The target was an MD-2-related lipid-recognition domain-containing protein from Opisthorchis felineus, or one domain of it: MPPSIRLTYVMVLHMVHLAAATYYETCNVKDVKAITLTSVMITPCDSIPCTLYKDKMASIDISFTSNADILPGRASVRATYGDFAVRFPQLEENICDFLEWSCPVVAGGLYTYSFATKLNKLIPSVQLKIRWELHDTEGESFICIEFPVRIA

The starting design was a 91-residue minibinder: MSEEEERRERLKRRVEKVAKTLKELLEELTGEEVKVEIEKISDEEYRVTLYNDDDFMTLKITNERAELVFYSQNENAGLIQYIFLMAGELL

This is the structural model for those sequences.
Amino acid sequence: MPPSIRLTYVMVLHMVHLAAATYYETCNVKDVKAITLTSVMITPCDSIPCTLYKDKMASIDISFTSNADILPGRASVRATYGDFAVRFPQLEENICDFLEWSCPVVAGGLYTYSFATKLNKLIPSVQLKIRWELHDTEGESFICIEFPVRIA
Amino acid sequence: MSEEEERRERLKRRVEKVAKTLKELLEELTGEEVKVEIEKISDEEYRVTLYNDDDFMTLKITNERAELVFYSQNENAGLIQYIFLMAGELL
Repeated sequence: MPPSIRLTYVMVLHMVHLAAATYYETCNVKDVKAITLTSVMITPCDSIPCTLYKDKMASIDISFTSNADILPGRASVRATYGDFAVRFPQLEENICDFLEWSCPVVAGGLYTYSFATKLNKLIPSVQLKIRWELHDTEGESFICIEFPVRIA
Repeated sequence: MSEEEERRERLKRRVEKVAKTLKELLEELTGEEVKVEIEKISDEEYRVTLYNDDDFMTLKITNERAELVFYSQNENAGLIQYIFLMAGELL
């Protein structure tokens, strides 16, 4: 039995296991240097872009560390289609209510922000660019990510 | 016409077209009259509010972007989002 075939199979399984991360990009924010994103997961997600379904649940999980103390404020969520953008105020909740190990963010700590919502049944079947920001109590963004989603 | 004047005229036409499209869609879907208020904030930005007795939506419009910034947070919020994005698809 050729060992190269077994090694290839193991490497493929290992790479699939390691490549479970969701595609996203960071925005240009002044204080991003204090934050290290350890993972961002959009659920459900089987492709790039993730396909989200009308009238079904979707969630975002953002894990990070910080080398500065941060007082989290509120999320800011915006969807863009072409040059049309819409804020989603119903998603702009107090970050501390959704932060594992609660507030404040203390230097050296590991935190996970987790938020889930049901998609509006009327949202059109288009591809959107989502901008999800976490702001501190002074209104400054300390986490800002952008990612495409397809609505089906 | 100067480049700046052309930009100002394009923005004015864009604002009028976006406002008209949204008014027509809202009135068609709700069956109620929708009022429109257009406010020039600067040479590069307009604020447009569309409303009736129950609901409102407020847009910030530039040559680069039309943004739905404030709107009713009631059972009609999803419909308002839908109409705004549908207008974006049509325009």

The site centered on a target strand running from F84 to R87, flanked by Y81 and D83 on one side and P89 on the other, with the L122–P124 loop nearby. The binder's fourth strand paired with this segment through backbone hydrogen bonds, its second helix lay against the strand and loop, and its first helix reached target D83 and F84. Every structure and binding outcome described here was computed, not measured. Each design was made from, and compared with, the best one so far, called the current lead.

The first design combined E67I and L68W and was predicted to bind far worse. In the binder's fourth strand, E67 had only grazed target R78 and A85, whereas L68 had hydrogen-bonded to the A85 backbone and packed against V86. The variant had no reliable pose. Tryptophan may have been too bulky beside the paired strands, but the two mutations could not be separated.

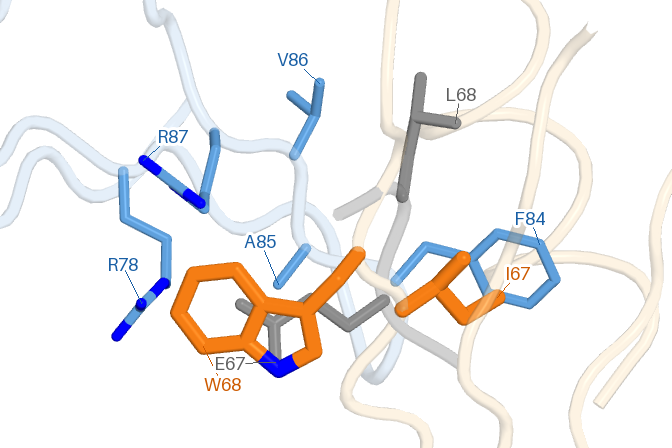
E67I and L68W laid onto the earlier pose near target R78 and F84–R87, with old side chains in gray, new ones in orange and target residues in blue. Here and below, any dashes link polar atoms that lie close in one sampled model; the text goes by what most predictions agree on, which may be fewer bonds.

With A66F and L68Q, predicted binding was again much weaker. Binder A66 had made backbone hydrogen bonds to target D83 and A85 and packed against target F84. No placement of the variant was dependable. A large ring at 66 could have crowded the pairing, and a polar amide at 68 could have been a poor partner for target V86.

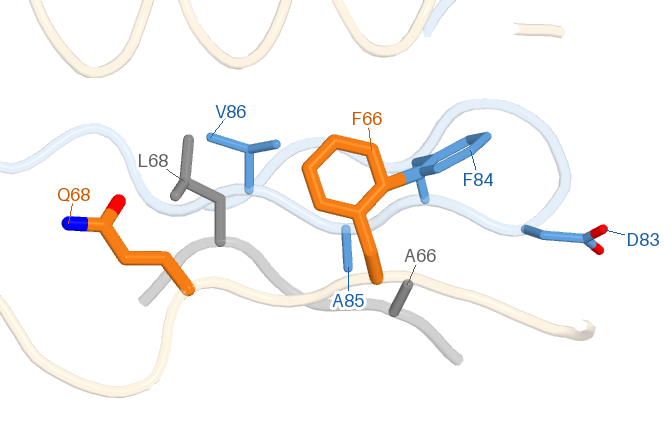
A66F and L68Q beside target D83, F84, A85 and V86.

E67V alone left predicted binding about the same. Valine brushed target A85, much as the glutamate had brushed A85 and R78. Valine suits strands, but this position seemed too peripheral for that to matter, and E67 was retained.

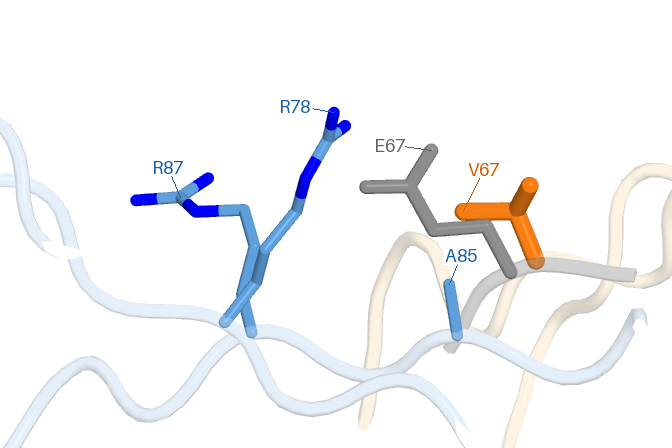
E67V beside target R78, A85 and R87.

The pair L68I and Y71V was expected to hurt binding badly. Binder Y71, also in the fourth strand, had covered target V86 and P89 and hydrogen-bonded to the R87 backbone. Valine has neither that reach nor a hydroxyl, and isoleucine at 68 moves the side-chain branch closer to the backbone. Either change could explain why the variant could not be placed reliably.

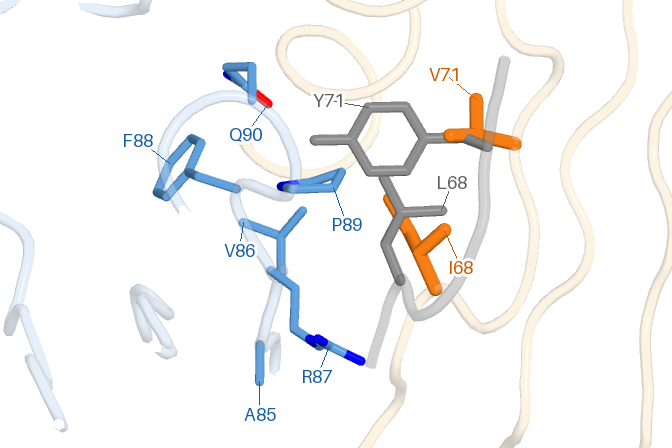
L68I and Y71V beside the target segment from A85 to Q90.

Q73H, in the binder loop after that strand, was predicted to bind far worse. The glutamine had rested against target P89, while the histidine variant lacked a trustworthy pose. A rigid ring may have fitted less easily than a flexible chain, though this modest contact did not explain so large a loss.

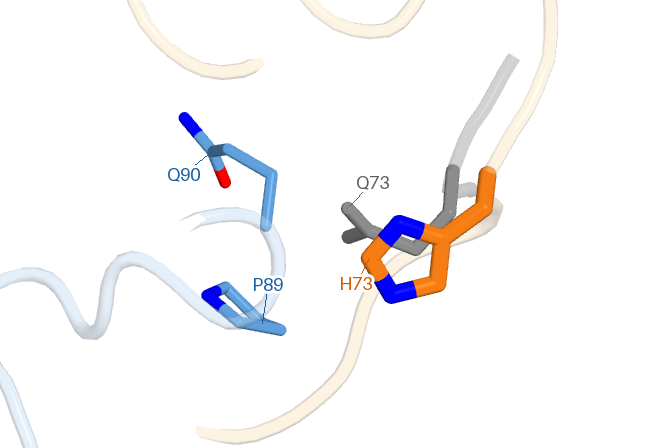
Q73H laid onto the earlier pose near target P89 and Q90.

Predicted binding was stronger with G88K, in the binder's second helix. Glycine had hardly reached target Y81 and F84; lysine packed against both and formed a salt bridge with D83. Binder E89 also gained a hydrogen bond to target Y81 and binder L91 met target F84, while binder L79 lost its contact with L122. Lysine plausibly suited this spot because its hydrocarbon stem could lie along aromatic rings while its charged tip reached an acid. It also favors a helix more than glycine does. This design became the current lead.

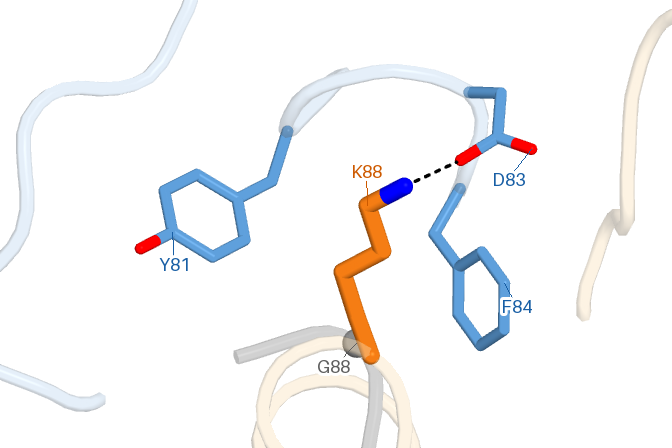
G88K beside target Y81, D83 and F84.

Y71F together with E89Q made predicted binding far weaker. Phenylalanine lacked the hydroxyl with which binder Y71 could bond to the target R87 backbone. Glutamine removed the charge of binder E89, which had packed against and hydrogen-bonded to target Y81. The pose became uncertain, suggesting that at least one of these polar groups mattered.

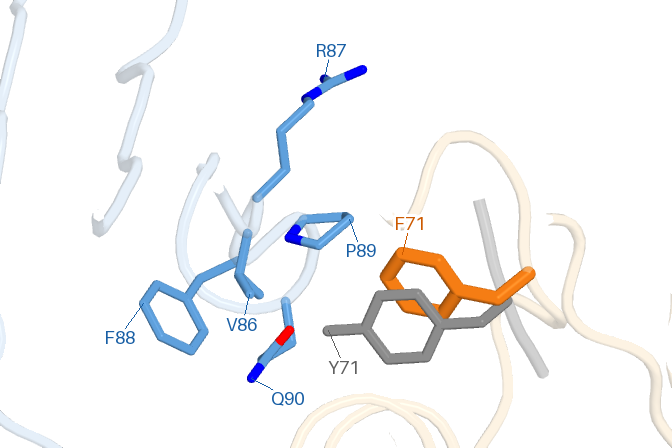
Y71F beside the target segment from V86 to Q90.

Q73E was predicted to bind worse. In the current lead, binder Q73 only skimmed target P89 and Q90, whereas the glutamate packed against P89. The closer contact brought no benefit, and the contacts did not account for the decline.

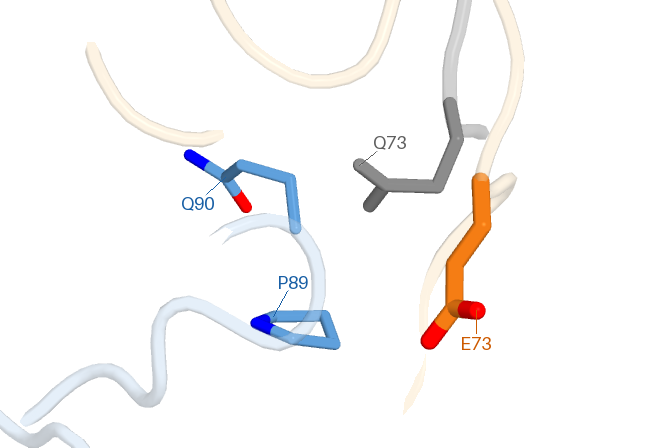
Q73E beside target P89 and Q90.

Q73R was also expected to hurt. Arginine likewise settled against target P89, and binder V18 gained a contact with target F84. However, binder L68 lost a backbone hydrogen bond to target R87, and binder Y71 no longer packed against V86. Loosening of the paired strands may have outweighed the gains, and Q73 stayed.

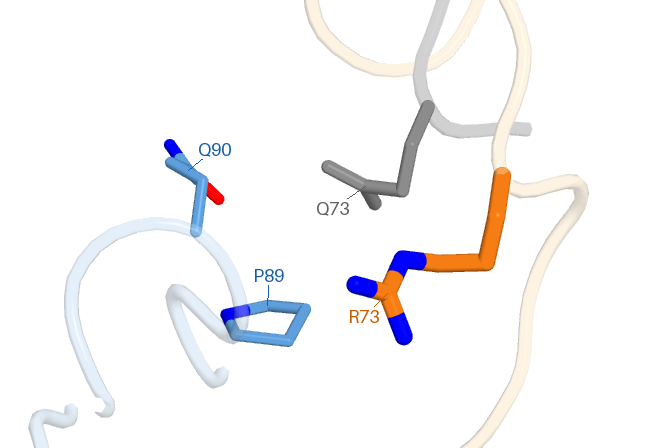
Q73R beside target P89 and Q90.

For A87I, predicted binding was much weaker. This alanine in the binder's second helix had lain just within reach of target F84, and the isoleucine variant had no dependable pose. A larger, branched side chain may have lacked room or strained the helix.

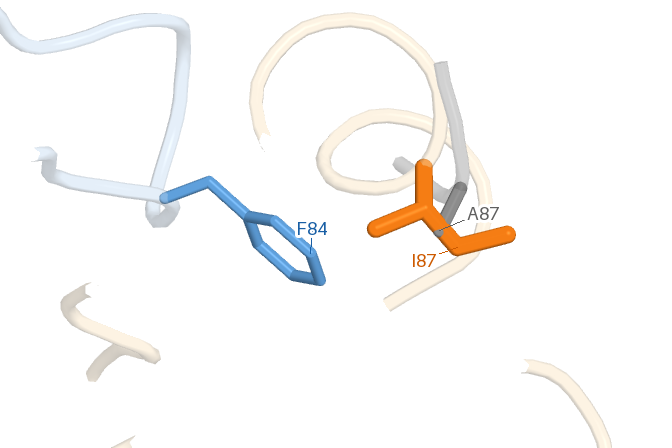
A87I laid onto the earlier pose near target F84.

A66V was predicted to bind better. Valine kept the alanine's backbone hydrogen bonds to target D83 and A85 and its packing against target F84. With the same partners before and after, the contacts alone did not explain the gain. Valine's preference for strands, or a snugger fit against the ring, may have contributed. The current lead now carried A66V and G88K.

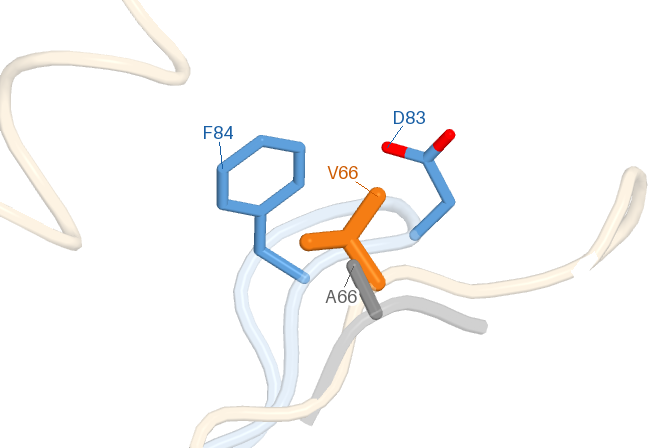
A66V beside target D83 and F84.

The combination of R14E and E67D was expected to hurt greatly. R14, in the binder's first helix, had formed a salt bridge with target D83, and binder E67 was by then packing against A85. No reliable pose remained. Placing an acid opposite D83 was a likely cause, but aspartate is also a poor strand former and could have shared the blame.

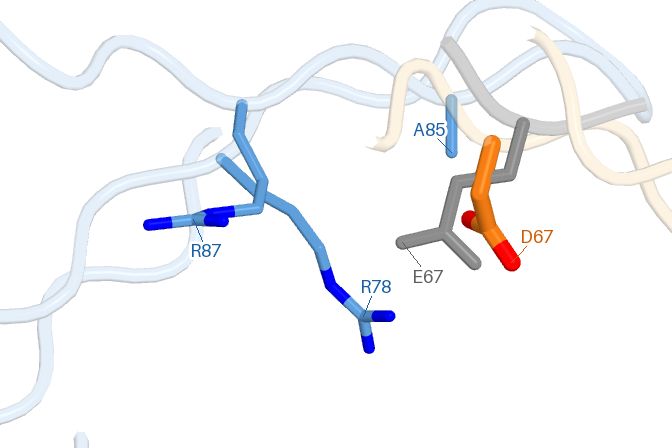
E67D laid onto the earlier pose near target R78, A85 and R87.

Q73E, retested on the current lead, left predicted binding essentially unchanged. Both glutamine and glutamate packed against target P89. The earlier penalty thus seemed to depend on the surrounding design, and the mutation was not adopted.

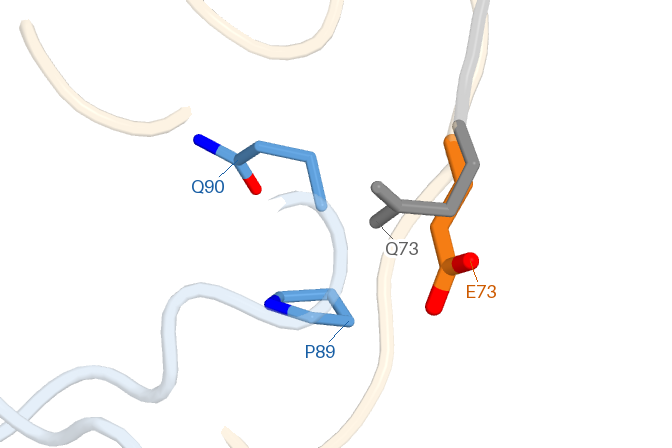
Q73E beside target P89 and Q90.

A design with F84K and A87I was predicted to bind far worse and could not be positioned with confidence. Binder F84, in the second helix, had packed against target F84, A85 and V86, a nonpolar patch ill suited to a charged lysine. Binder A87 had only grazed target F84, but A87I alone had been damaging in an earlier design, so the effect of the lysine remained unresolved.

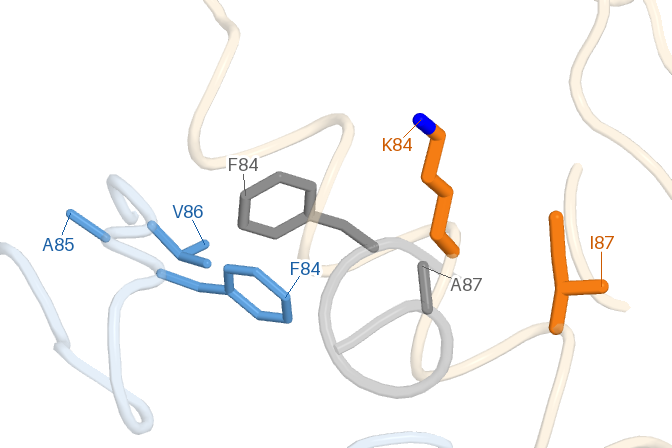
F84K and A87I beside target F84, A85 and V86.

L29A made no appreciable difference to predicted binding. Neither leucine nor alanine at this position in the binder's first helix touched the target consistently, which fitted the neutral result. L29 was kept.

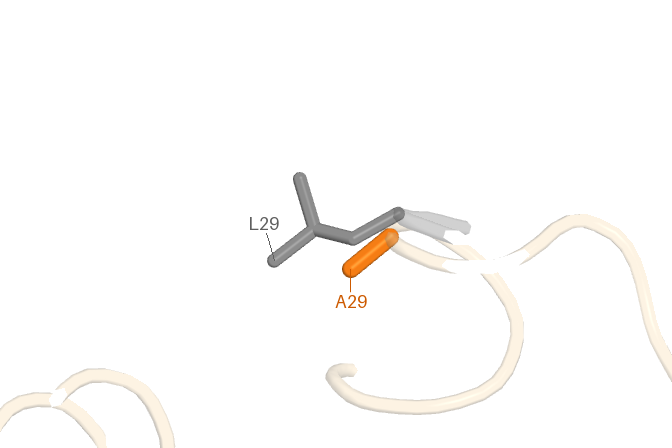
L29A, with no target residue close enough to be drawn.

L25A with Y82R gave stronger predicted binding. Position 25, in the binder's first helix, had no lasting target contact before or after. In the second helix, Y82 had packed against target L122 and P124; arginine gave up the P124 contact, stayed against L122 and added a hydrogen bond to its backbone. A long hydrogen-bond donor suits the exposed carbonyls of a loop, although an indirect effect of L25A on the binder's own packing could not be excluded. Both mutations entered the current lead.

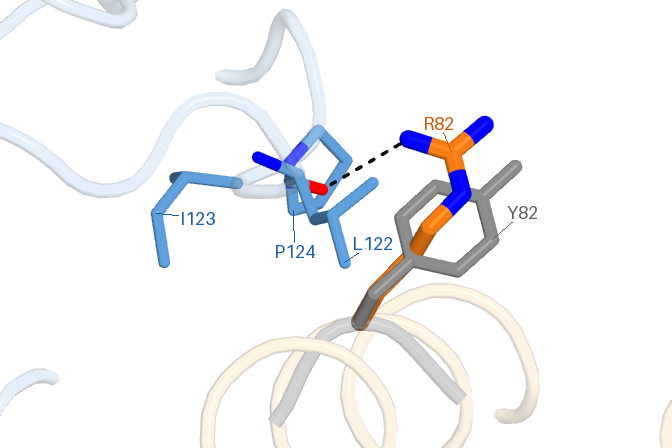
Y82R beside target L122, I123 and P124.

With R14K and Q73E, predicted binding was far weaker and the pose was unreliable. Binder R14 had been salt-bridged to target D83, and binder Q73 had packed against P89. Lysine keeps the charge but is shorter and offers fewer hydrogen bonds than arginine. That made R14K a suspect, but it was not tested alone, and the effect of Q73E had already varied between designs.

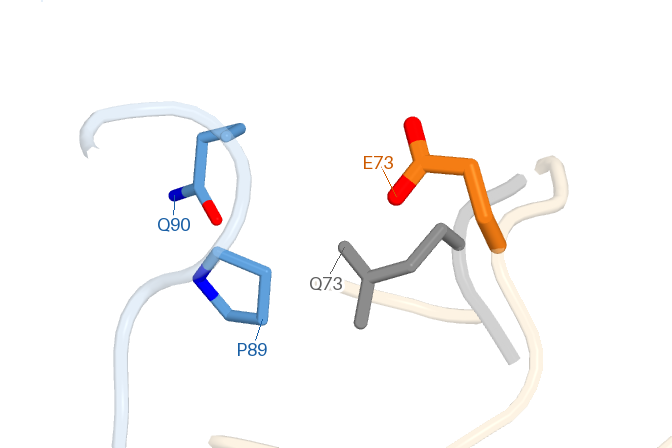
Q73E laid onto the earlier pose near target P89 and Q90.

F84I by itself was predicted to bind far worse. The binder's phenylalanine had spanned target F84, A85 and V86, and the isoleucine variant found no convincing pose. Hydrophobicity alone was apparently insufficient, and the breadth of the flat ring probably mattered.

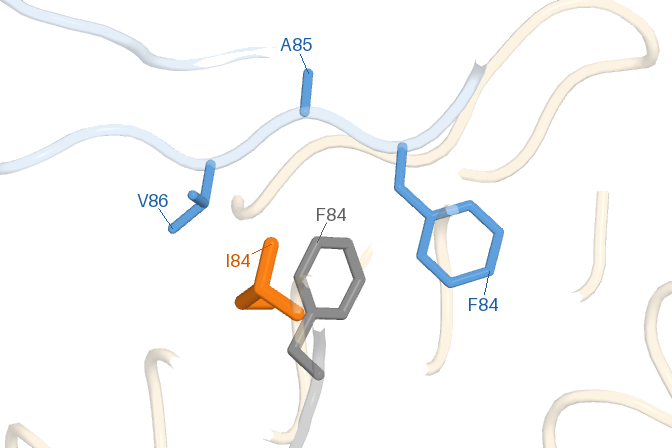
F84I laid onto the earlier pose near target F84, A85 and V86.

The best design overall carried L25A, A66V, Y82R and G88K. It had a confidently modelled interface and was predicted to bind far better than the starting design: MSEEEERRERLKRRVEKVAKTLKEALEELTGEEVKVEIEKISDEEYRVTLYNDDDFMTLKITNERVELVFYSQNENAGLIQRIFLMAKELL

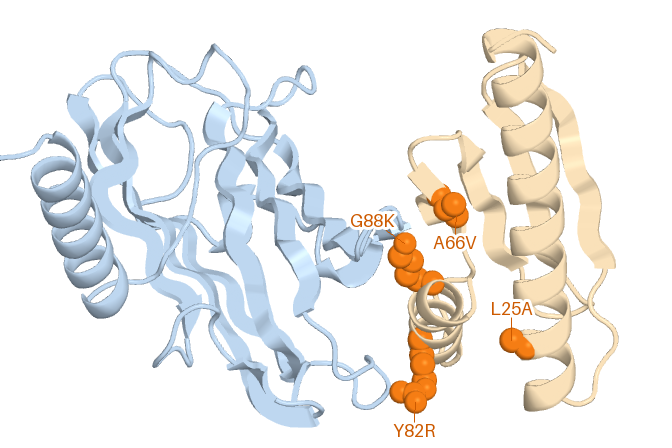
The whole final complex, with the target in pale blue, the binder in pale orange and side chains that differ from the start as orange spheres.

The predictions favored a binder that paired a strand with target D83–R87 and covered the adjoining nonpolar surface. On that strand they favored valine over alanine at binder position 66, against target F84. The best design also retained L68 against target V86, and Y71 against V86 and P89 with a hydrogen bond to the R87 backbone, although these two were only ever changed alongside other positions. In the second helix, the predictions favored an aromatic ring at 84, a small residue at 87, and a long, positively charged side chain at 88 that could reach target Y81, F84 and D83. Binder R14 supplied another salt bridge to D83, and E89 hydrogen-bonded to Y81. Arginine at 82, introduced together with L25A, engaged the target L122 backbone, while binder L79, L85 and M86 covered the L122–P124 loop.

The predictions argued against isoleucine at binder positions 84 or 87 and against histidine or arginine at 73, where no replacement improved on glutamine. They also disfavored every combination that altered R14, L68 or Y71. E67V and L29A were tolerated but offered no predicted gain.